Engineer: The target is a DUF2384 domain-containing protein from Rhizobacter sp., possibly a single domain of it: MSLEPSTAEPDGLRRDSVTPESDEGIRRVPSDRDFVAMRVGYRATGGIARGDDLARLLEDMQRGDVSTLARLIASGAVFGFDWHGSFWVPMFQFELSDLSVKPLVRQVQTELAQVFDGWTIAVWFAQRNSWLDEQRPVDLLDTHRSAVLYAAWADRLIASG

The starting design is a 63-residue minibinder: RRRRRRRNRRDALERRLEAVLRFLLKFFNRNSGSSGSSSRSRSMKLAAIIRELLREIARARRR

The predicted pose of the binder on its target:
């Protein structure tokens, strides 16, 4: 029996560090691969939902309807992004028990929406962040509010130059 | 000189409005199986929702 084996991370998709890169020279739109990564990145925190499905869920739980969701988006209390003609909403923004909105999202969105669109804000929440000791903002939202706000403020400043 | 933050907030507001409008239009198109739906009736529902959203935006600008 050989030495104790080290545990390898699960890897369902192997790419030998090669990312196909077309030389477009233009601002990139998110690819299908980017959308899949987005869905995977949010899986542990409630996933992402189509706005249609979320509006139906609000109605089923008697917490509102499509106009409720529209008001939340327009006011900045909830964010989402367009993908191929559908609007998608990361579900971490809601308390699952009653579908109430987590107030910190508006504060973070107020900072980041000055420089980022909804897709980029969704990426920001789901990626490890150097201001947060390489933890993801979405994982610290409920427990480290001031730190998440600071990270958003700092990244807004960096992005605005 | 104009403050860059004010322009950025206007752009963010416009992006949210556009996203909401697109979402609502598609939602009502997909869910227009409600009885009595007509192009005019759906237009009136959309207009009422858009007006309410504009009021919310005006409220937010006071901050």

How does it sit?

Analyst: All structures and outcomes here are computed, so experiments might show something different. The binder's first helix makes the contacts. Its Val20, Phe23, Leu24 and Phe27 cover a largely nonpolar target patch that includes Ala55, Val66, Leu69, Ala70, Ile73 and Phe87. Around them, binder Arg22 and Arg30 form salt bridges with target Asp82 and Asp52, while binder Arg15, Arg16 and Lys26 hydrogen-bond to the target's backbone.

Engineer: How does binding shift, if at all, with Lys26Arg in the binder?

Analyst: It shifts upward in the prediction, making this the running best. Lys26 hydrogen-bonds to the backbone of target Gly85. Arg26 still rests on that glycine but trades the bond for a salt bridge with target Asp82, which its longer side chain may reach more easily.

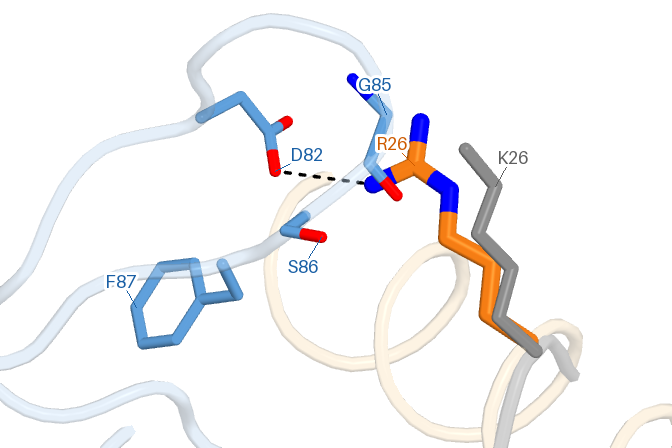
Lys26Arg beside target Asp82, Gly85 and Phe87, with the old side chain gray, the new one orange and target residues blue. In every panel, a dashed line is a polar contact in that particular model; the text follows the consensus of the predictions, so the two can differ.

Engineer: Do Val20Phe and Asn31Asp together weaken binding?

Analyst: Yes, predicted binding drops sharply. Val20 fits against target Ala70, Ile73 and Ala74, while Asn31, in a binder loop, only grazes target Arg56. The variant has no reliable placement. A ring may be too large at position 20, but the two changes can't be separated.

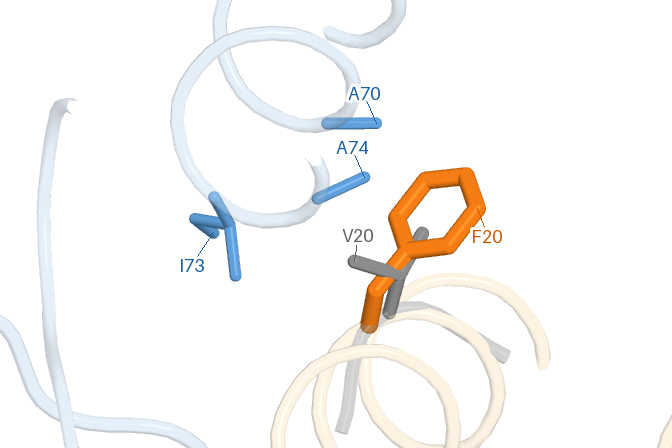
Val20Phe near target Ala70, Ile73 and Ala74.

Engineer: Suppose we introduce Phe27Tyr. What happens to binding?

Analyst: Predicted binding stays about where it is, so the running best keeps phenylalanine. Both rings lie against target Asp52 and Val66, and the added hydroxyl finds no evident partner.

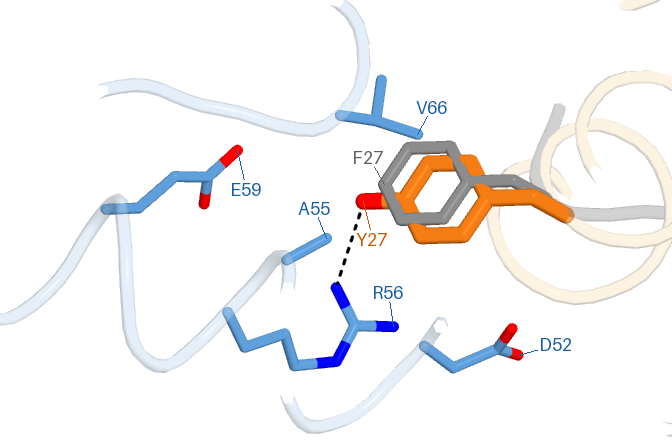
Phe27Tyr near target Asp52, Ala55 and Val66.

Engineer: In which direction does Leu24Arg push binding?

Analyst: Steeply downward, by the prediction. Leu24 rests on target Ala70, and with arginine the binder's position becomes uncertain. An alanine methyl group can't compensate a charge, so this spot probably needs a nonpolar side chain.

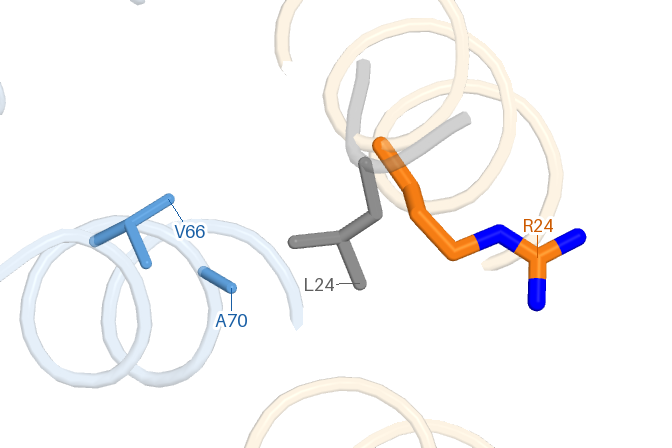
Leu24Arg near target Val66 and Ala70.

Engineer: Describe the change in predicted affinity from Arg15Leu with Phe23Ile.

Analyst: Predicted affinity falls a long way, with no dependable bound structure. Leucine can't make Arg15's hydrogen bond to the backbone of target Ala113. Isoleucine lacks the broad ring that Phe23 sets among target Gly51, Val66, Leu69 and Phe87. Either loss could matter.

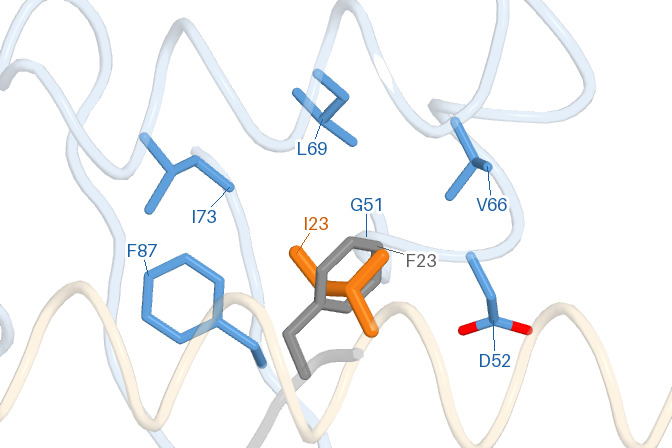
Phe23Ile among target Gly51, Val66, Leu69 and Phe87.

Engineer: How does binding shift with Arg15Tyr alone?

Analyst: It shifts far downward in the model. A rigid ring replaces the flexible arginine that reaches target Ala113, and the binder no longer docks convincingly. The ring may fit poorly there, though the contacts don't establish the cause.

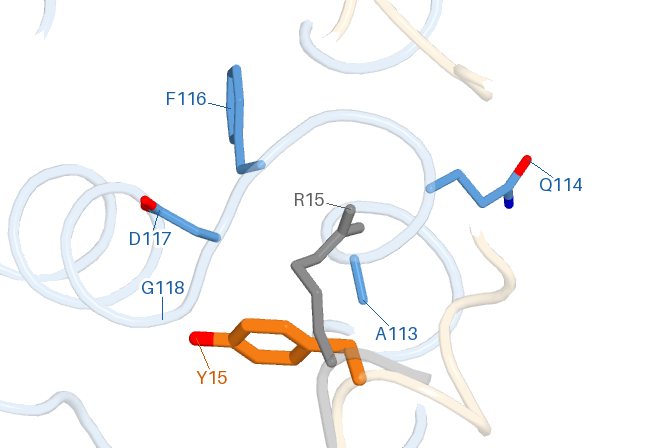
Arg15Tyr near target Ala113, Gln114 and Asp117.

Engineer: Does Val20Leu with Lys45Ser weaken binding?

Analyst: Yes, it is predicted to weaken greatly, leaving the placement unresolved. Lys45, on the binder's second helix, has no lasting target contact, whereas Val20 sits on target Ala70, Ile73 and Ala74. Both larger residues tried at position 20 accompany large losses, which suggests a tight space, but neither comes alone.

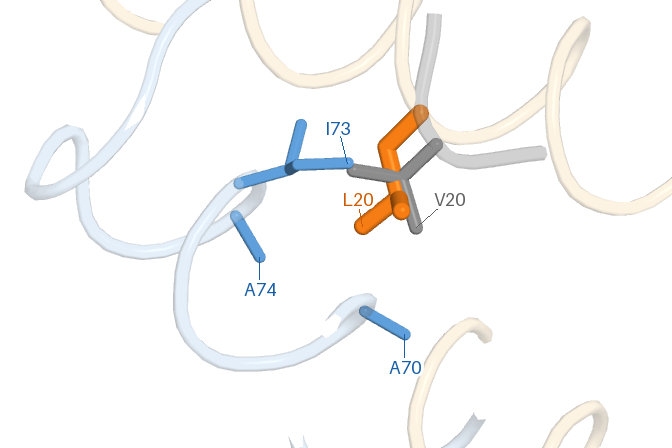
Val20Leu near target Ala70, Ile73 and Ala74.

Engineer: What happens if we introduce Arg5Pro and Arg15Gln?

Analyst: Predicted binding is essentially unchanged, and neither is kept. Proline removes Arg5's positive charge from near target Arg156, glutamine gives up the hydrogen bond to target Ala113, and neither new residue holds a contact. A small gain and loss could cancel, or both could be minor.

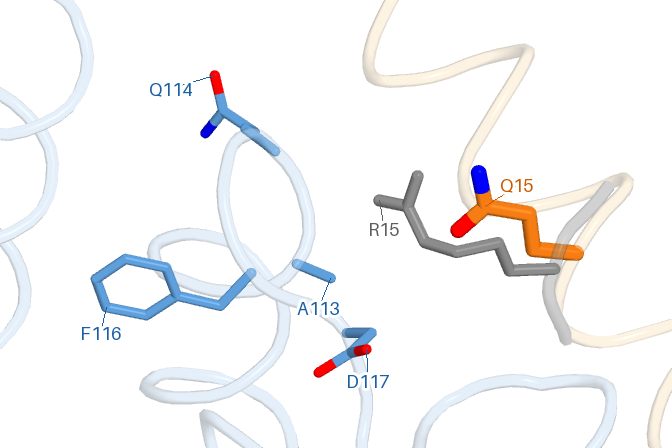
Arg15Gln near target Ala113, Gln114 and Asp117.

Engineer: Which way does Arg15Gln with Ser41Glu push binding?

Analyst: Neither way to speak of in the prediction, so the running best stands. Position 41 stays off the target, and the bond to target Ala113 goes again. Binder Phe28 gains target Val66, while binder Arg5 and Arg9 leave target Arg156 and Gln114. That hydrogen bond seems dispensable, so tyrosine's problem at position 15 is more likely its bulk or shape.

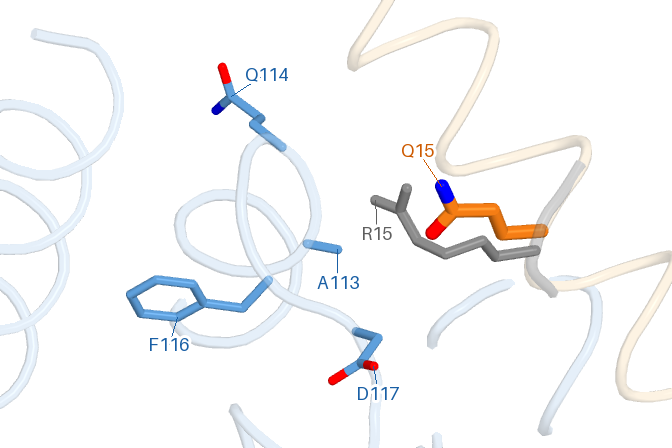
Arg15Gln near target Ala113, Gln114 and Phe116.

Engineer: Describe the effect of Glu56Ile on predicted affinity.

Analyst: It holds roughly steady, and the change isn't adopted. Glu56, on the binder's second helix, only brushes target Ser75, and isoleucine makes no consistent contact, so little is lost or gained.

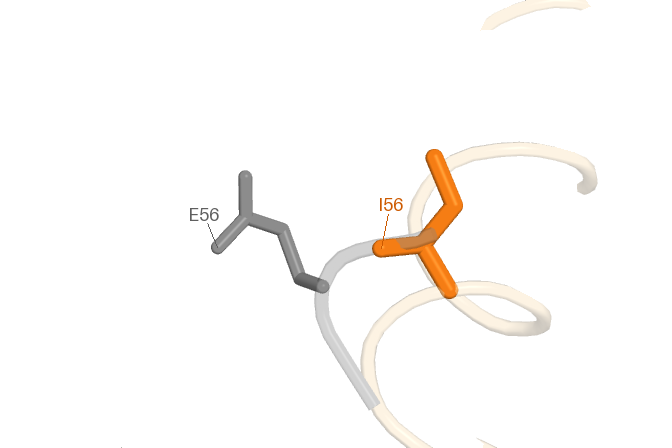
Glu56Ile, with the old binder laid onto the new pose and no target residue close enough to draw.

Engineer: Does binding shift with Phe23Tyr?

Analyst: It shifts strongly downward in the model, with no trustworthy placement. Phe23 nestles among target Gly51, Val66, Leu69 and Phe87. Tyrosine adds just a hydroxyl, but that mostly nonpolar pocket probably offers it neither room nor a partner.

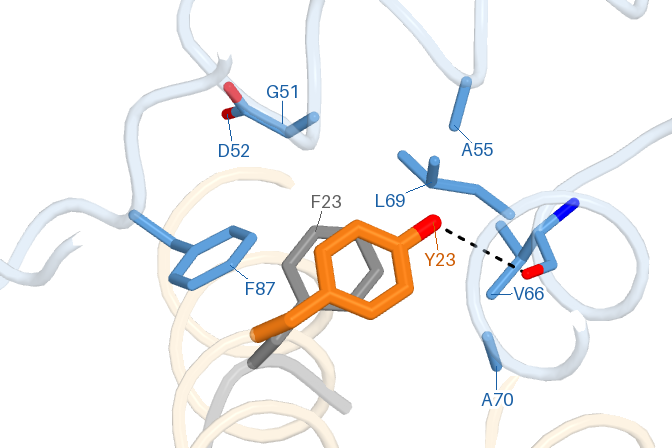
Phe23Tyr among target Gly51, Val66, Leu69 and Phe87.

Engineer: Do Asn8Ser and Arg16Tyr weaken binding?

Analyst: Yes, the predicted loss is large, and the docking becomes uncertain. Asn8 touches target Gln114, while Arg16 lies over target Gly76 and hydrogen-bonds to the backbone of Ala74. Tyrosine may be unable to copy that arrangement, but the serine could contribute too.

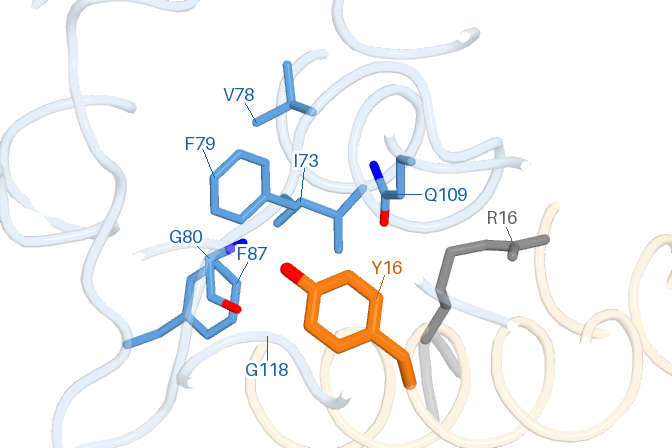
Arg16Tyr near target Ile73, Val78 and Phe87, with the variant laid onto the earlier design's pose.

Engineer: Say we introduce Phe23Ala. What happens?

Analyst: Predicted binding decreases drastically, and no clear complex emerges. A methyl group would leave the pocket by target Val66, Leu69 and Phe87 mostly empty. Together with the tyrosine result, this suggests the site needs both phenylalanine's size and its nonpolar tip.

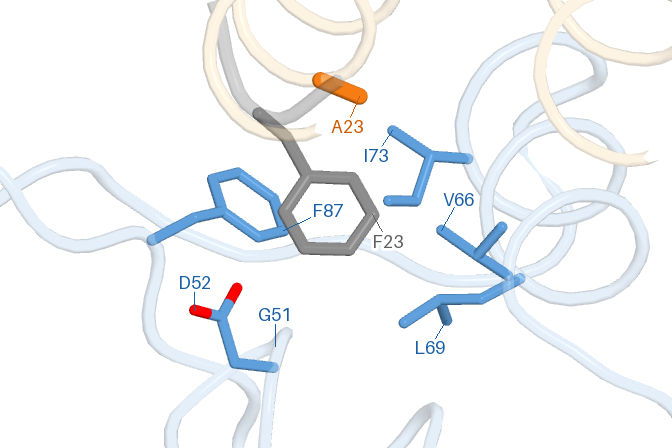
Phe23Ala among target Val66, Leu69 and Phe87, with the variant laid onto the earlier design's pose.

Engineer: In which direction do Ala12Leu and Leu53Val push binding?

Analyst: Upward in the prediction, and both join the running best. Leu12 keeps alanine's contact with target Ala113. On the second helix, Leu53 only skims target Ala74, but Val53 settles against Ala70 and Ala74. Binder Arg16 and Ile57 also close onto target Ala74, and Phe28 onto target Val66, while binder Asn8 and Arg9 leave target Gln114. The shorter valine may let that helix approach, though neither change can be credited alone.

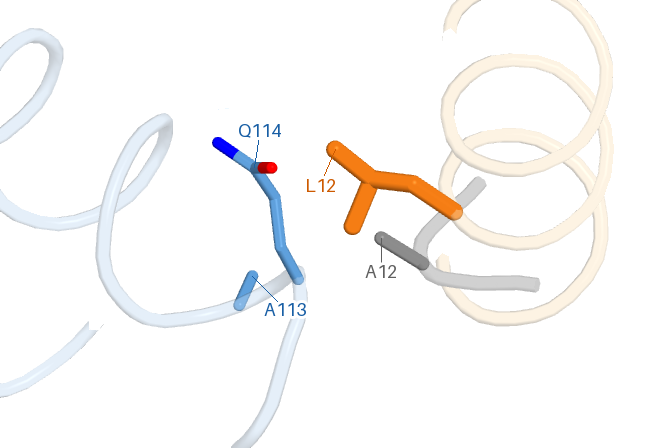
Ala12Leu near target Ala113 and Gln114.

Engineer: Describe what Phe28Pro does to predicted affinity.

Analyst: It falls heavily, with no credible docking. Phe28 now leans on target Val66. Proline removes that ring and, lacking a backbone NH, probably also distorts the first helix.

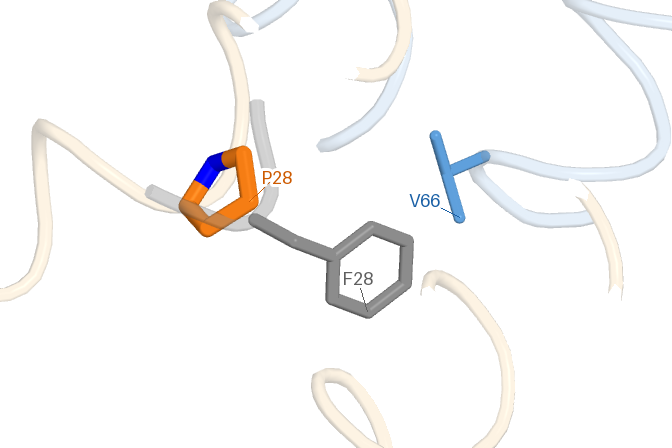
Phe28Pro near target Val66.

Engineer: How does binding shift with Glu56Trp?

Analyst: Far downward, as modelled. Binder Glu56 now lies against target Ala74 and Ser75, and with tryptophan the placement is unreliable. Isoleucine is tolerated in the earlier design, so crowding seems likelier than loss of the charge, although the second helix makes less contact there.

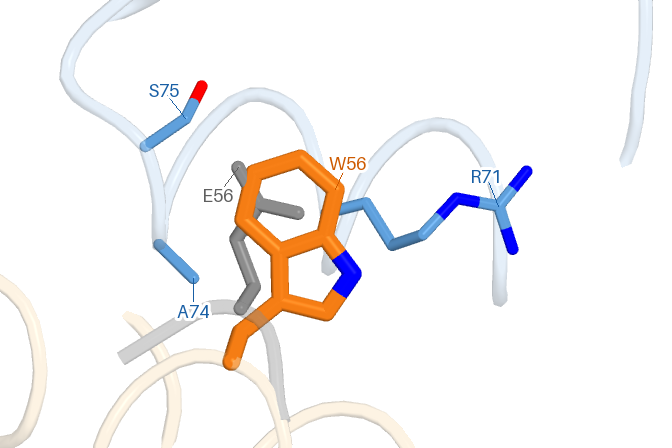
Glu56Trp near target Arg71, Ala74 and Ser75.

Engineer: Does Phe27Tyr weaken binding in the current running best?

Analyst: No, it is predicted to strengthen it, and the change is kept. Both rings touch target Asp52, Ala55 and Val66, and binder Arg30 no longer sits near the like-charged target Arg50. That may help, but the contacts don't clearly explain why a previously neutral change now pays. It seems to depend on the background carrying Leu12 and Val53.

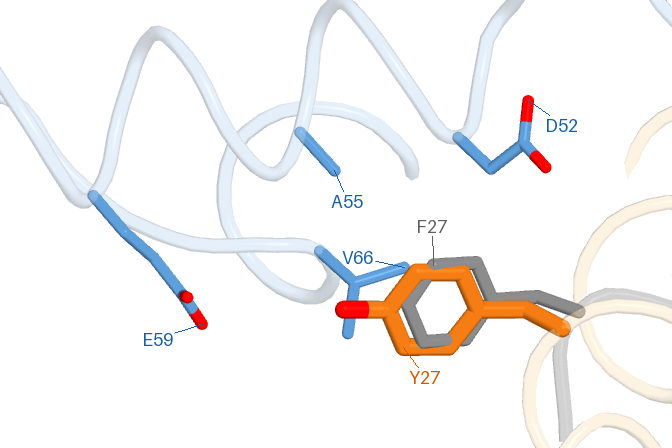
Phe27Tyr near target Asp52, Ala55, Glu59 and Val66.

Engineer: Which design is best overall?

Analyst: The one carrying Ala12Leu, Lys26Arg, Phe27Tyr and Leu53Val, which is predicted to bind far better than the start and has a confidently modelled interface: RRRRRRRNRRDLLERRLEAVLRFLLRYFNRNSGSSGSSSRSRSMKLAAIIREVLREIARARRR

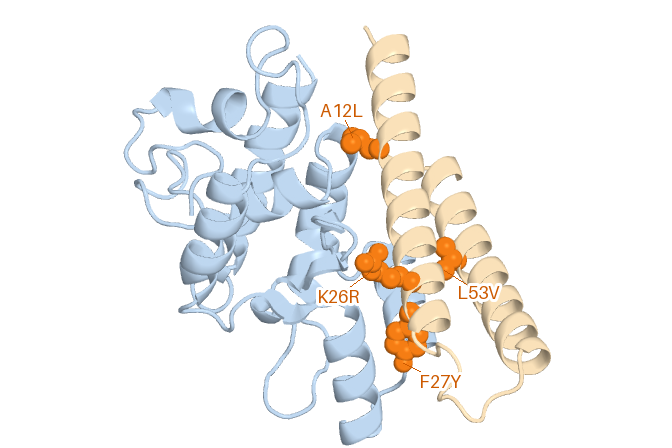
The final complex, with the target pale blue, the binder pale orange and side chains that differ from the start as orange spheres.

Engineer: So what does this target want from a binder?

Analyst: The predictions favor a closely fitted nonpolar core on the first helix: Phe23 in the pocket by target Leu69 and Phe87, a compact Val20 and a nonpolar Leu24 on target Ala70, and aromatic Tyr27 and Phe28 on target Val66. Binder Leu12 extends the contact to target Val115, Phe116 and Asp117, and the second helix lays Val53, Glu56 and Ile57 against target Ala74.

Around that core, the favored design uses arginines. Arg22 and Arg30 pair with target Asp82 and Asp52, and Arg16 and Arg26 hydrogen-bond to the backbone at target Ala74 and Gly85, Arg26 having given up its earlier salt bridge.

The predictions argue against replacing Phe23, putting a charge at 24 or proline at 28, and placing large rings at 15 or 56. Enlarging position 20 or putting tyrosine at 16 also looks unfavorable, though that evidence comes only from paired changes.